# Mutating a minibinder against ribosomal protein bS6

A methionine projects from a strand of the target, the small ribosomal subunit protein bS6 from Chloroflexota, and the hydrophobic side chains of a 93-residue minibinder gather around it. Nearby lie charged residues, a tryptophan and a loop whose backbone offers hydrogen bonds.

Target sequence: MREYEVVVIVQPDLDDTAFADVVGRISGWIKDSGGEVSKTDVWGKRQLAYPIRKYNEGQYFLMNVKMAPTFGTELDRNLRFLEPVIRYMLVAK

Starting binder sequence: NNEGPEVTLNETKEEAEELDKVLEDFAEEEGVKYEDITLEQLEEIYEKYKDEPFGNILQMMVEFLKRVKDPERRKKVAKGMLRAIKEFLEANQ

The predicted pose of the binder on its target:
């Protein structure tokens, strides 16, 4: 297991329930792989440098996680297909 | 060694190709290695190109790197980000 920081940007128009669902889905994937999520840090809405779809803003959050390096490819794939997610980045600690 | 990549970015092929060209040109002009481009240099590039679609990648990189207080980790993460662009293009040729 290795520690990662996962930065996620989601569409800005999610209500609290939809936002929590996104966080919960990502957490669930990591936990199901045998990993853990130690912190979720919401950064808030920020202006995007360039509009994505029709959005000029994105809702940012950062997750501190432990997961196998080999799961990173699966997490990347899952994030690409999670509709509310407009951008993300995985950084090994 | 099951180390996996230091950084994973989610970019489109078009974004990655355009950003790679800009970074290559910058590195050549400055006489530095591509992977040795610093946060300060990335900020300079971001200010010039923030109105391009790939500006969102630069924005995320710069905002994350500014949060990394340890200079040695910041260099490692920056190298990882730059390497991730090259690895993505190699995988999607």
């Amino acid at each position: 297991m290795r520690e990662y920081e996962v930065v996620v940007i989601v569409q800005p128009d999610l209500d609290d329930t939809a936002f929590a669902d996104v966080v919960g889905r990502i957490s669930g994937w990591i936990k199901d792989s045998g990993g853990e999520v130690s912190k979720t840090d919401v950064w808030g809405k920020r202006q995007l440098a360039y509009p994505i779809r029709k959005y000029n803003e994105g809702q940012y959050f950062l997750m501190n996680v432990k997961m196998a390096p080999t799961f990173g490819t699966e997490l990347d794939r899952n994030l690409r297909f999670l509709e509310p997610v407009i951008r993300y980045m995985l950084v090994a600690k | 060694n099951n180390e996996g990549p230091e950084v994973t970015l989610n970019e489109t092929k078009e974004e990655a190709e355009e950003l790679d060209k800009v970074l290559e040109d910058f590195a050549e002009e400055e006489g530095v290695k591509y992977e040795d481009i610093t946060l300060e240099q990335l900020e300079e590039i971001y200010e010039k190109y923030k109105d391009e679609p790939f500006g969102n990648i630069l924005q995320m990189m710069v905002e994350f790197l500014k949060r990394v207080k340890d200079p040695e980790r910041r260099k490692k993460v920056a190298k990882g980000m730059l390497r991730a662009i090259k690895e993505f293009l190699e995988a999607n040729q």

The structures and outcomes described here are computed predictions, and none has been verified by measurement.

In the starting design, binder residues 6 to 10 pair with the target strand that carries this methionine, M89. The binder's third helix reaches across the target's sheet to the loop around A49, while its first and fourth helices add contacts of their own.

## Round 1: L9V/E15A/M60V

Following L9V/E15A/M60V, the target is predicted to be bound less well than by the starting design. Binder V9 still meets target M89, but A15 cannot keep the glutamate's salt bridge to target R87, which pairs with binder E11 instead. Binder M60 reaches target I9, R87, Y88 and M89, whereas the shorter valine reaches only M89. Either loss could matter, and this round cannot separate them.

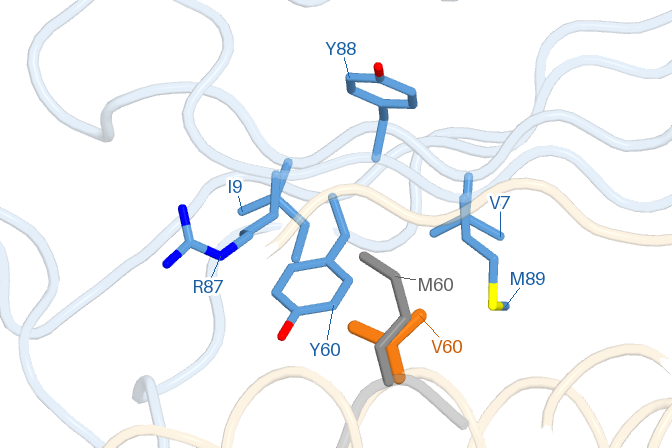
M60V, with the old side chain in gray, the new one in orange, and target residues including I9, R87, Y88 and M89 in blue. Only one of the repeated predictions is pictured each time, with dashes for its possible hydrogen bonds; the description keeps to bonds found in a majority of the models.

## Round 2: E6H/V7A/V77L

With E6H/V7A/V77L, modelled binding drops. Binder H6 keeps the backbone hydrogen bond to target A92 but gives up the salt bridge to target R2. Binder V7 rests against target M89 and V91, while alanine only grazes L90 and V91. Leucine at binder position 77 also loosens the contact with V91. The cost may be shared between the lost charge pair and poorer hydrophobic packing.

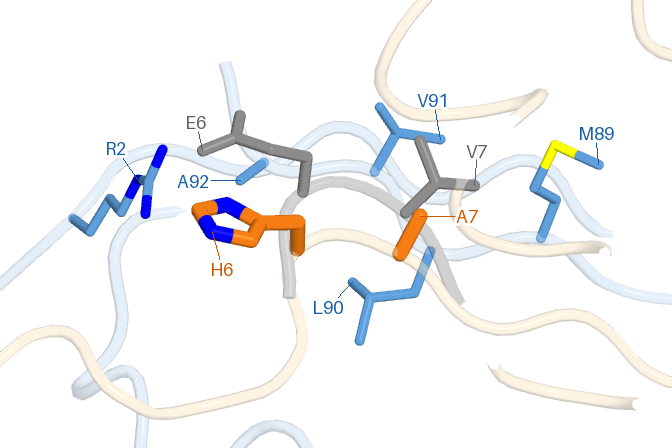
E6H and V7A beside target R2, M89, L90, V91 and A92.

## Round 3: F64R

For predicted binding, F64R is harmful. The binder's phenylalanine covers target E5, V7, M89 and V91. Arginine forms a salt bridge with E5 and lies against target W43 and L62, but leaves the valines and methionine behind. Binder N10 also loses its hydrogen bonds to target R87 and Y88. A new charge pair is apparently poor compensation for removing a ring from a largely nonpolar surface.

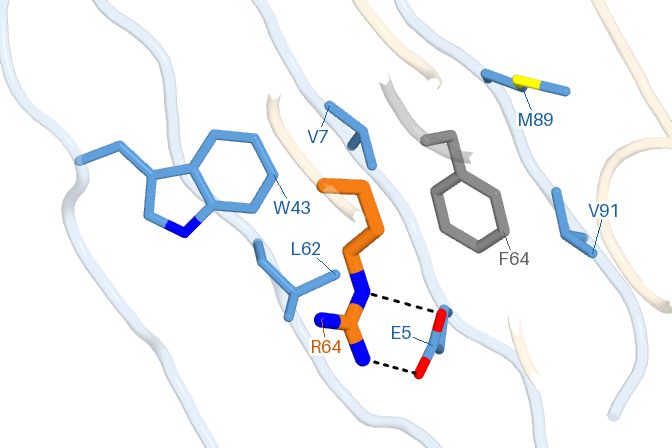
F64R among target E5, V7, W43, L62, M89 and V91.

## Round 4: L9I

If L9I is introduced, binding is expected to stay about the same. Leucine and isoleucine are hydrophobic and equal in size, and both contact target M89, so the position of the branch seems to matter little. The binder keeps L9.

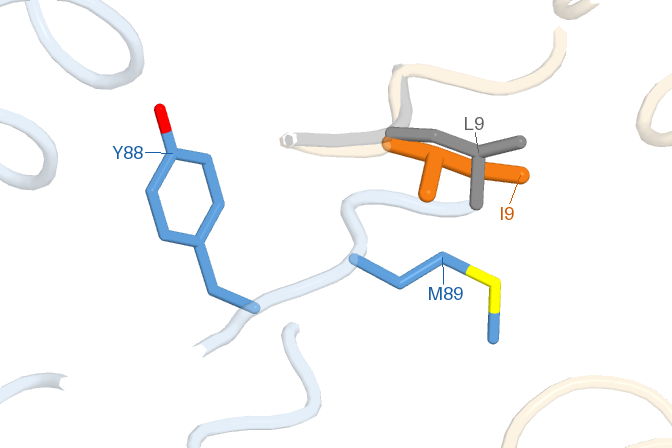
L9I next to target Y88 and M89.

## Round 5: P53W/R73L/F88Y

Following P53W/R73L/F88Y, predicted binding is far weaker than for the best design so far. Beforehand, binder P53 sits against target Y50, binder R73 pairs with target E5 and lies along K93, and binder F88 brushes target R80. The mutant cannot be placed reliably on the target, so its contacts are unknown. Leucine cannot form the salt bridge, and tryptophan may disturb the loop that proline stiffens, but no single mutation can be blamed.

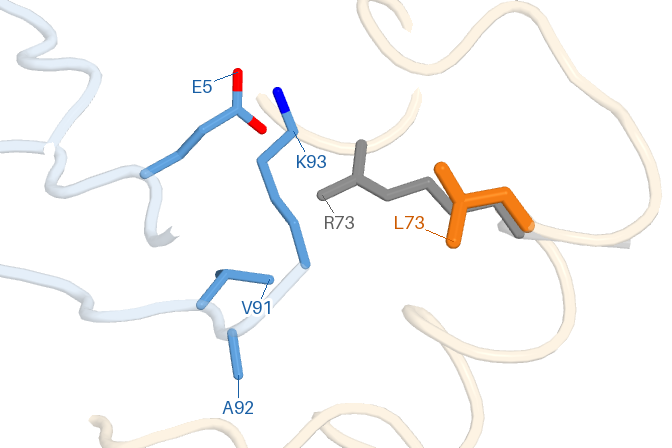
R73L with target E5, V91, A92 and K93.

## Round 6: N2E

With N2E, modelled binding holds steady. The asparagine, near the binder's amino terminus, only skims target P69 and T70, and the glutamate finds no lasting partner. There is probably little to gain or lose at this fringe, and the mutation is not kept.

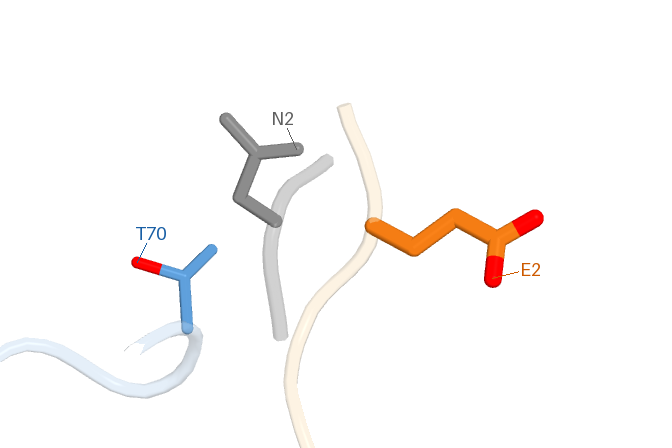
N2E near target T70.

## Round 7: E15H

E15H is detrimental to predicted binding. The glutamate on the binder's first helix forms a salt bridge with target R87, which the mostly neutral histidine hardly reaches. As in round 1, binder E11 takes over the pairing while binder N10 loses its backbone hydrogen bond to R87. Both rounds suggest that the arginine is better served by an acid at position 15.

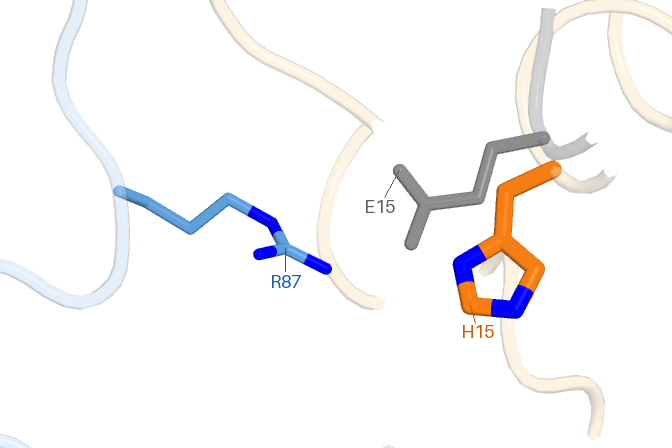
E15H beside target R87.

## Round 8: N56S

If N56S is introduced, binding is expected to improve. The asparagine on the binder's third helix hydrogen-bonds to the backbone of target A49 and Y50 and touches Y50, I52 and R87. Serine gives up those backbone bonds, stays against I52 and forms a hydrogen bond to R87, while binder Q59 gains contact with target L48. The smaller polar side chain may let the helix settle more comfortably against the loop. N56S is carried forward.

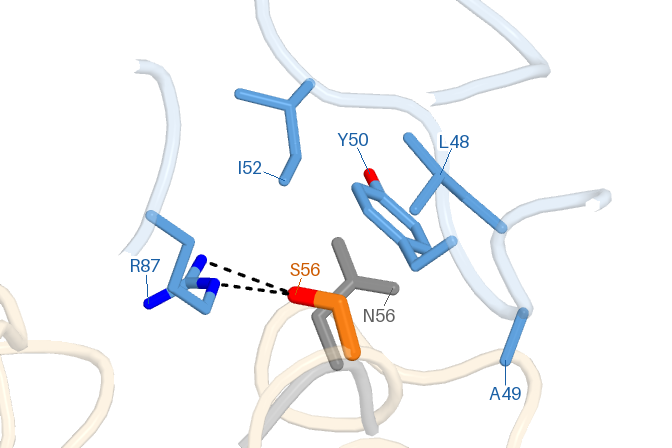
N56S with target L48, A49, Y50, I52 and R87.

## Round 9: Q59T

Following Q59T, the target is predicted to be bound less well than by the N56S design. Binder Q59 extends from the third helix to hydrogen-bond with the backbone of target Q47 and A49, lying against L48 and A49. Threonine loses all of this and makes only a glancing contact with target Y60. Although polar, it is probably too short to span the gap.

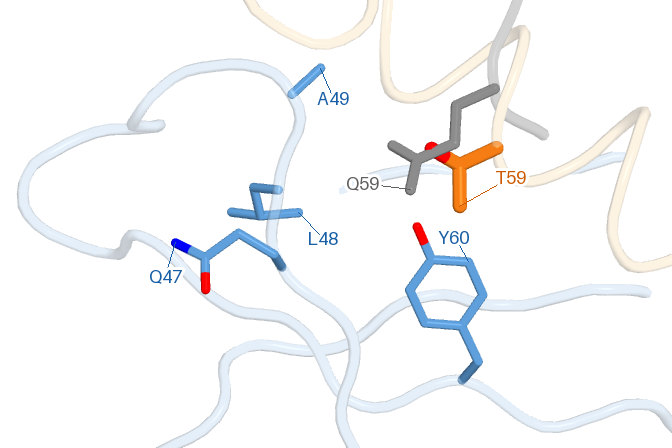
Q59T with target Q47, L48, A49 and Y60.

## Round 10: R67Y

With R67Y, modelled binding rises sharply. In the best design so far, this third-helix arginine contacts only target W43, the starting design's salt bridge to target E5 being absent. Tyrosine lies against both W43 and target L62, and binder E63 gains contact with target Y60. A flat aromatic ring plausibly suits the tryptophan and leucine better than a flexible, charged chain does. R67Y is kept alongside N56S.

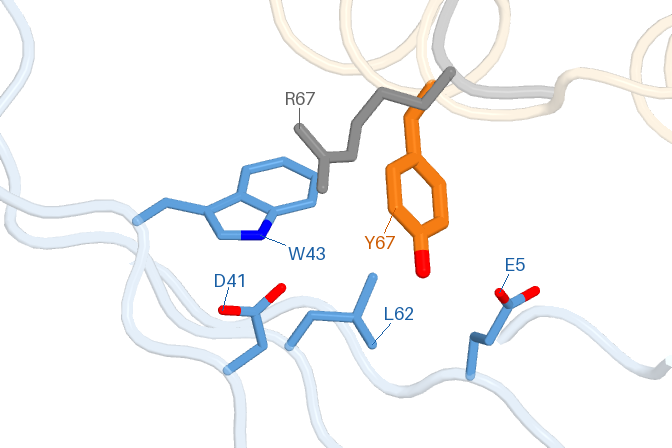
R67Y among target E5, D41, W43 and L62.

## Round 11: V22G

For predicted binding, V22G is very harmful. Neither residue at this position in the binder's first helix has a stable contact with the target, so the effect is presumably indirect. Glycine favors helices poorly and has no side chain to support the fold. Consistent with a disturbed scaffold, binder E6, T8 and N10 lose interactions with target R2, L90 and R87, respectively.

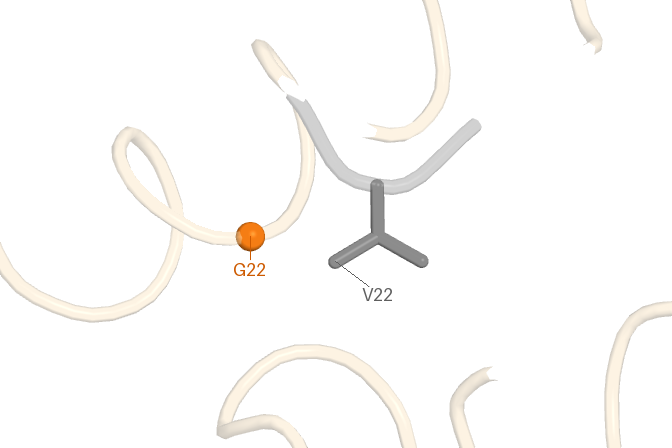
V22G, with the old binder laid onto the new pose and no target residue close enough to be drawn.

## Round 12: E29K/I57V/M81Q

If E29K/I57V/M81Q is introduced, binding is expected to strengthen. Binder position 29 has no lasting target contact before or after, V57 touches target R87 more lightly than isoleucine does, and Q81 takes over the methionine's contact with target M89. These contacts do not explain the gain, and no mutation can be credited alone. All three are carried forward.

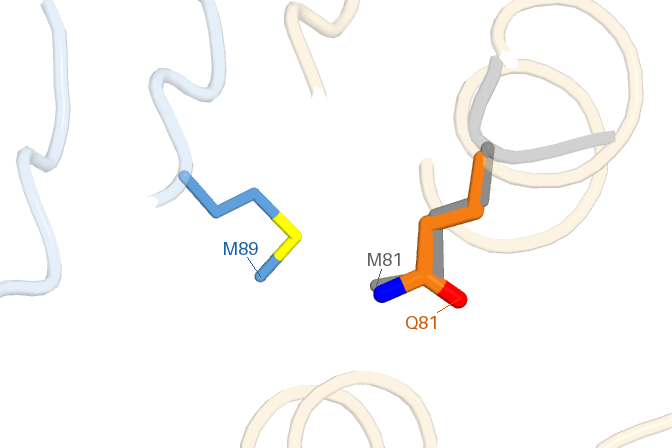
M81Q beside target M89.

## Round 13: T8I/Q41N/Q59E

Following T8I/Q41N/Q59E, predicted binding falls below that of the best design so far. On the binder's strand, I8 preserves the threonine's contacts with target D76 and L90 and adds G72. Binder position 41 remains outside the interface. Binder E59 loses the hydrogen bond to target Q47 and the contact with L48, and binder E63 parts from target Y60. The losses cluster near position 59, although the combination cannot establish a cause.

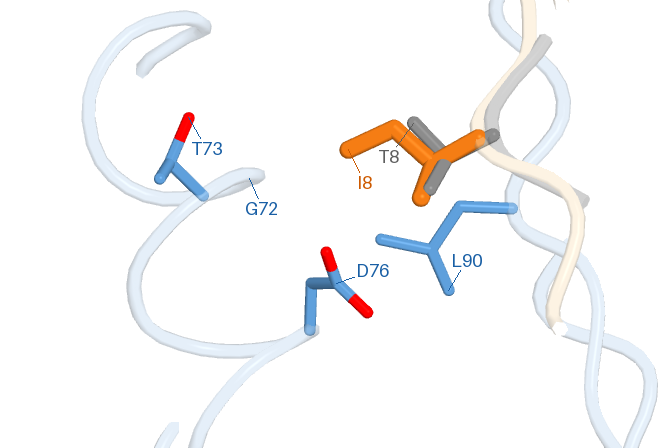
T8I with target G72, T73, D76 and L90.

## Round 14: E63R

With E63R, modelled binding declines. The glutamate on the binder's third helix forms a salt bridge with target R46 and a hydrogen bond with target Y60. Arginine touches both residues but makes neither bond, and it places a positive charge beside R46. Exchanging attraction for repulsion is the likely cost.

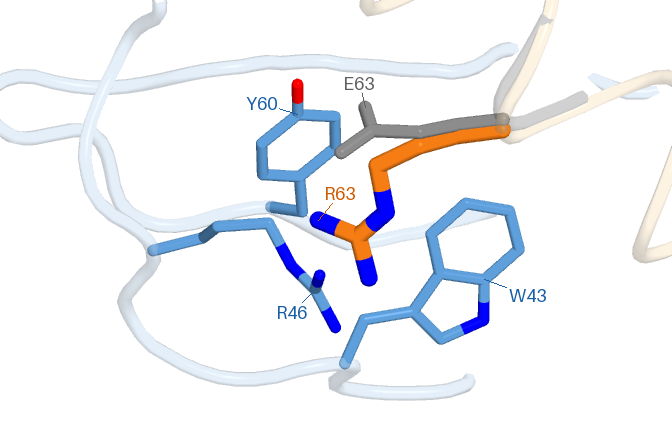
E63R facing target W43, R46 and Y60.

## Round 15: T8I/G55A/Q59E

T8I/G55A/Q59E is unfavorable for predicted binding. Binder I8 again adds target G72, and binder A55, like the glycine it replaces, only brushes the target loop. Binder E59 stays against target L48 and A49 this time, yet the hydrogen bond to Q47 disappears again, as do the contacts between binder E63 and target Y60. Because rounds 13 and 15 share both T8I and Q59E, neither mutation is isolated.

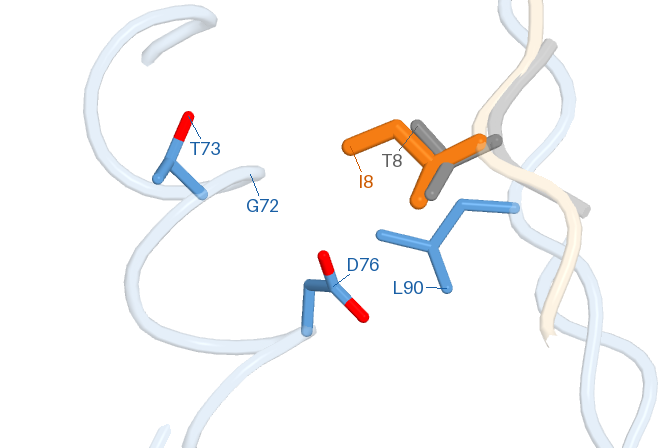
T8I beside target G72, T73, D76 and L90.

## Round 16: Q59E

If Q59E alone is introduced, binding is expected to weaken. Glutamate keeps the hydrogen bond to the backbone of target A49 but loses the one to Q47, and binder E63 again separates from target Y60. Glutamine's amide can both donate and accept hydrogen bonds, whereas a carboxylate only accepts. Together with Q59T, this suggests that the position needs both reach and a donor. Q59E could therefore account for rounds 13 and 15, leaving the effect of T8I unresolved.

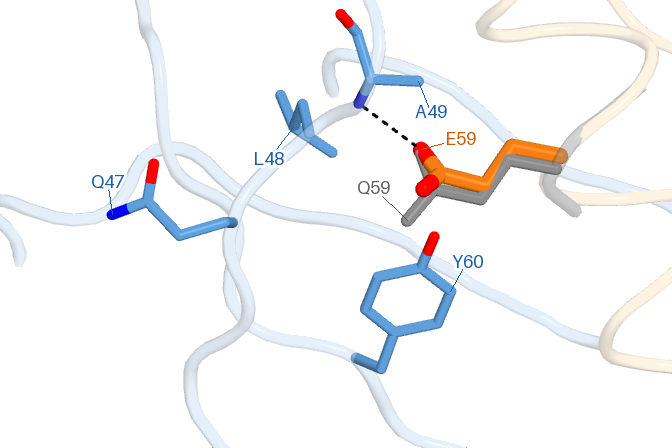
Q59E with target Q47, L48, A49 and Y60.

## Round 17: G55L

Following G55L, the target is predicted to be bound about as well as by the best design so far. Glycine on the binder's third helix only skims target A49 and Y50. Leucine rests against A49, and binder S56 gains contact with Y50. There seems to be room for a larger side chain but little reward for it, so G55 stays.

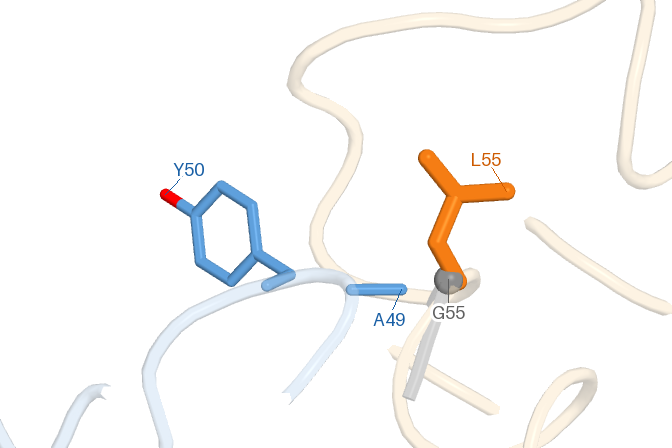
G55L next to target A49 and Y50.

## Round 18: V57W

With V57W, modelled binding drops steeply. Tryptophan makes fuller contact with target R87 than valine does, but binder N10 and S56 both lose their hydrogen bonds to that arginine. The bulky ring may displace R87 from its polar partners or crowd the binder's own fold. Isoleucine, present earlier, touches R87 with those bonds intact, which points to size as the difficulty.

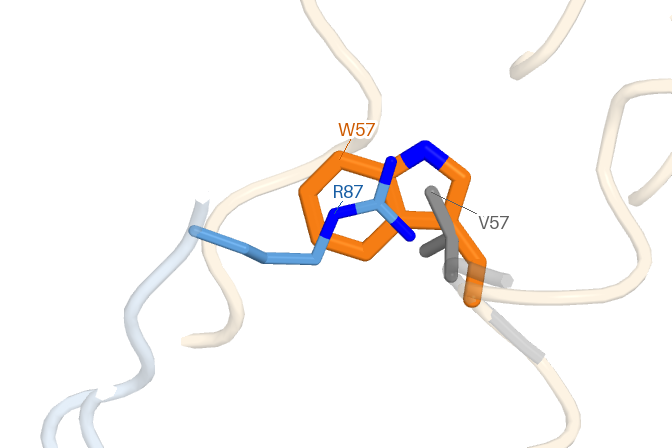
V57W beside target R87.

## Round 19: D20A

For predicted binding, D20A is inconsequential. Neither residue at this position in the binder's first helix holds on to the target. Binder S56 trades its hydrogen bond to target R87 for one to the backbone of target Y50, with no evident net effect. The mutation is not kept.

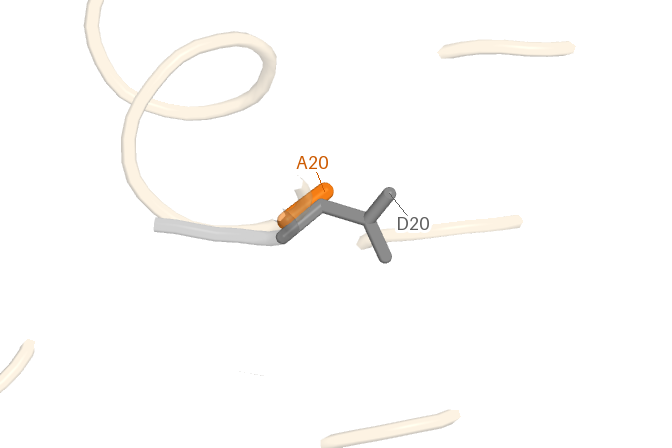
D20A, with no target residue close enough to be drawn.

## The final design: E29K/N56S/I57V/R67Y/M81Q

The best design overall combines the mutations of rounds 8, 10 and 12. It is predicted to bind far better than the starting design, and its interface is modelled with confidence.

Final binder sequence: NNEGPEVTLNETKEEAEELDKVLEDFAEKEGVKYEDITLEQLEEIYEKYKDEPFGSVLQMMVEFLKYVKDPERRKKVAKGQLRAIKEFLEANQ

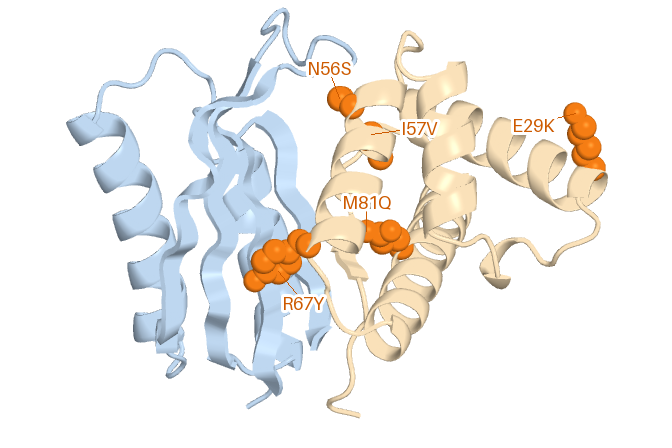
The whole final complex, with the target in pale blue, the binder in pale orange and the side chains that differ from the start as orange spheres.

## What this target wants from a binder

The predictions favor a binder strand that pairs with the backbone of target Y88, L90 and A92, together with nonpolar cover for target M89 and V91. Binder V7, L9, M60, F64 and V77 supply that cover, and isoleucine serves equally at position 9. Aromatic rings are favored over arginine at binder positions 64 and 67, with Y67 against target W43 and L62 giving the largest predicted gain.

Around this center, the predictions favor closely matched polar groups: acids at binder positions 15 and 63 for target R87 and R46, a small serine at 56, and glutamine at 59 for the backbone of the target loop. The salt bridges from binder E6 and R73 to target R2 and E5 also seem worth keeping, although these residues are mutated only in combination with others.

The changes to avoid in the binder, according to the predictions, are a positive charge facing target R46, a short or acidic residue at 59, a bulky ring at 57 and glycine at 22, where even a position outside the interface appears to support binding.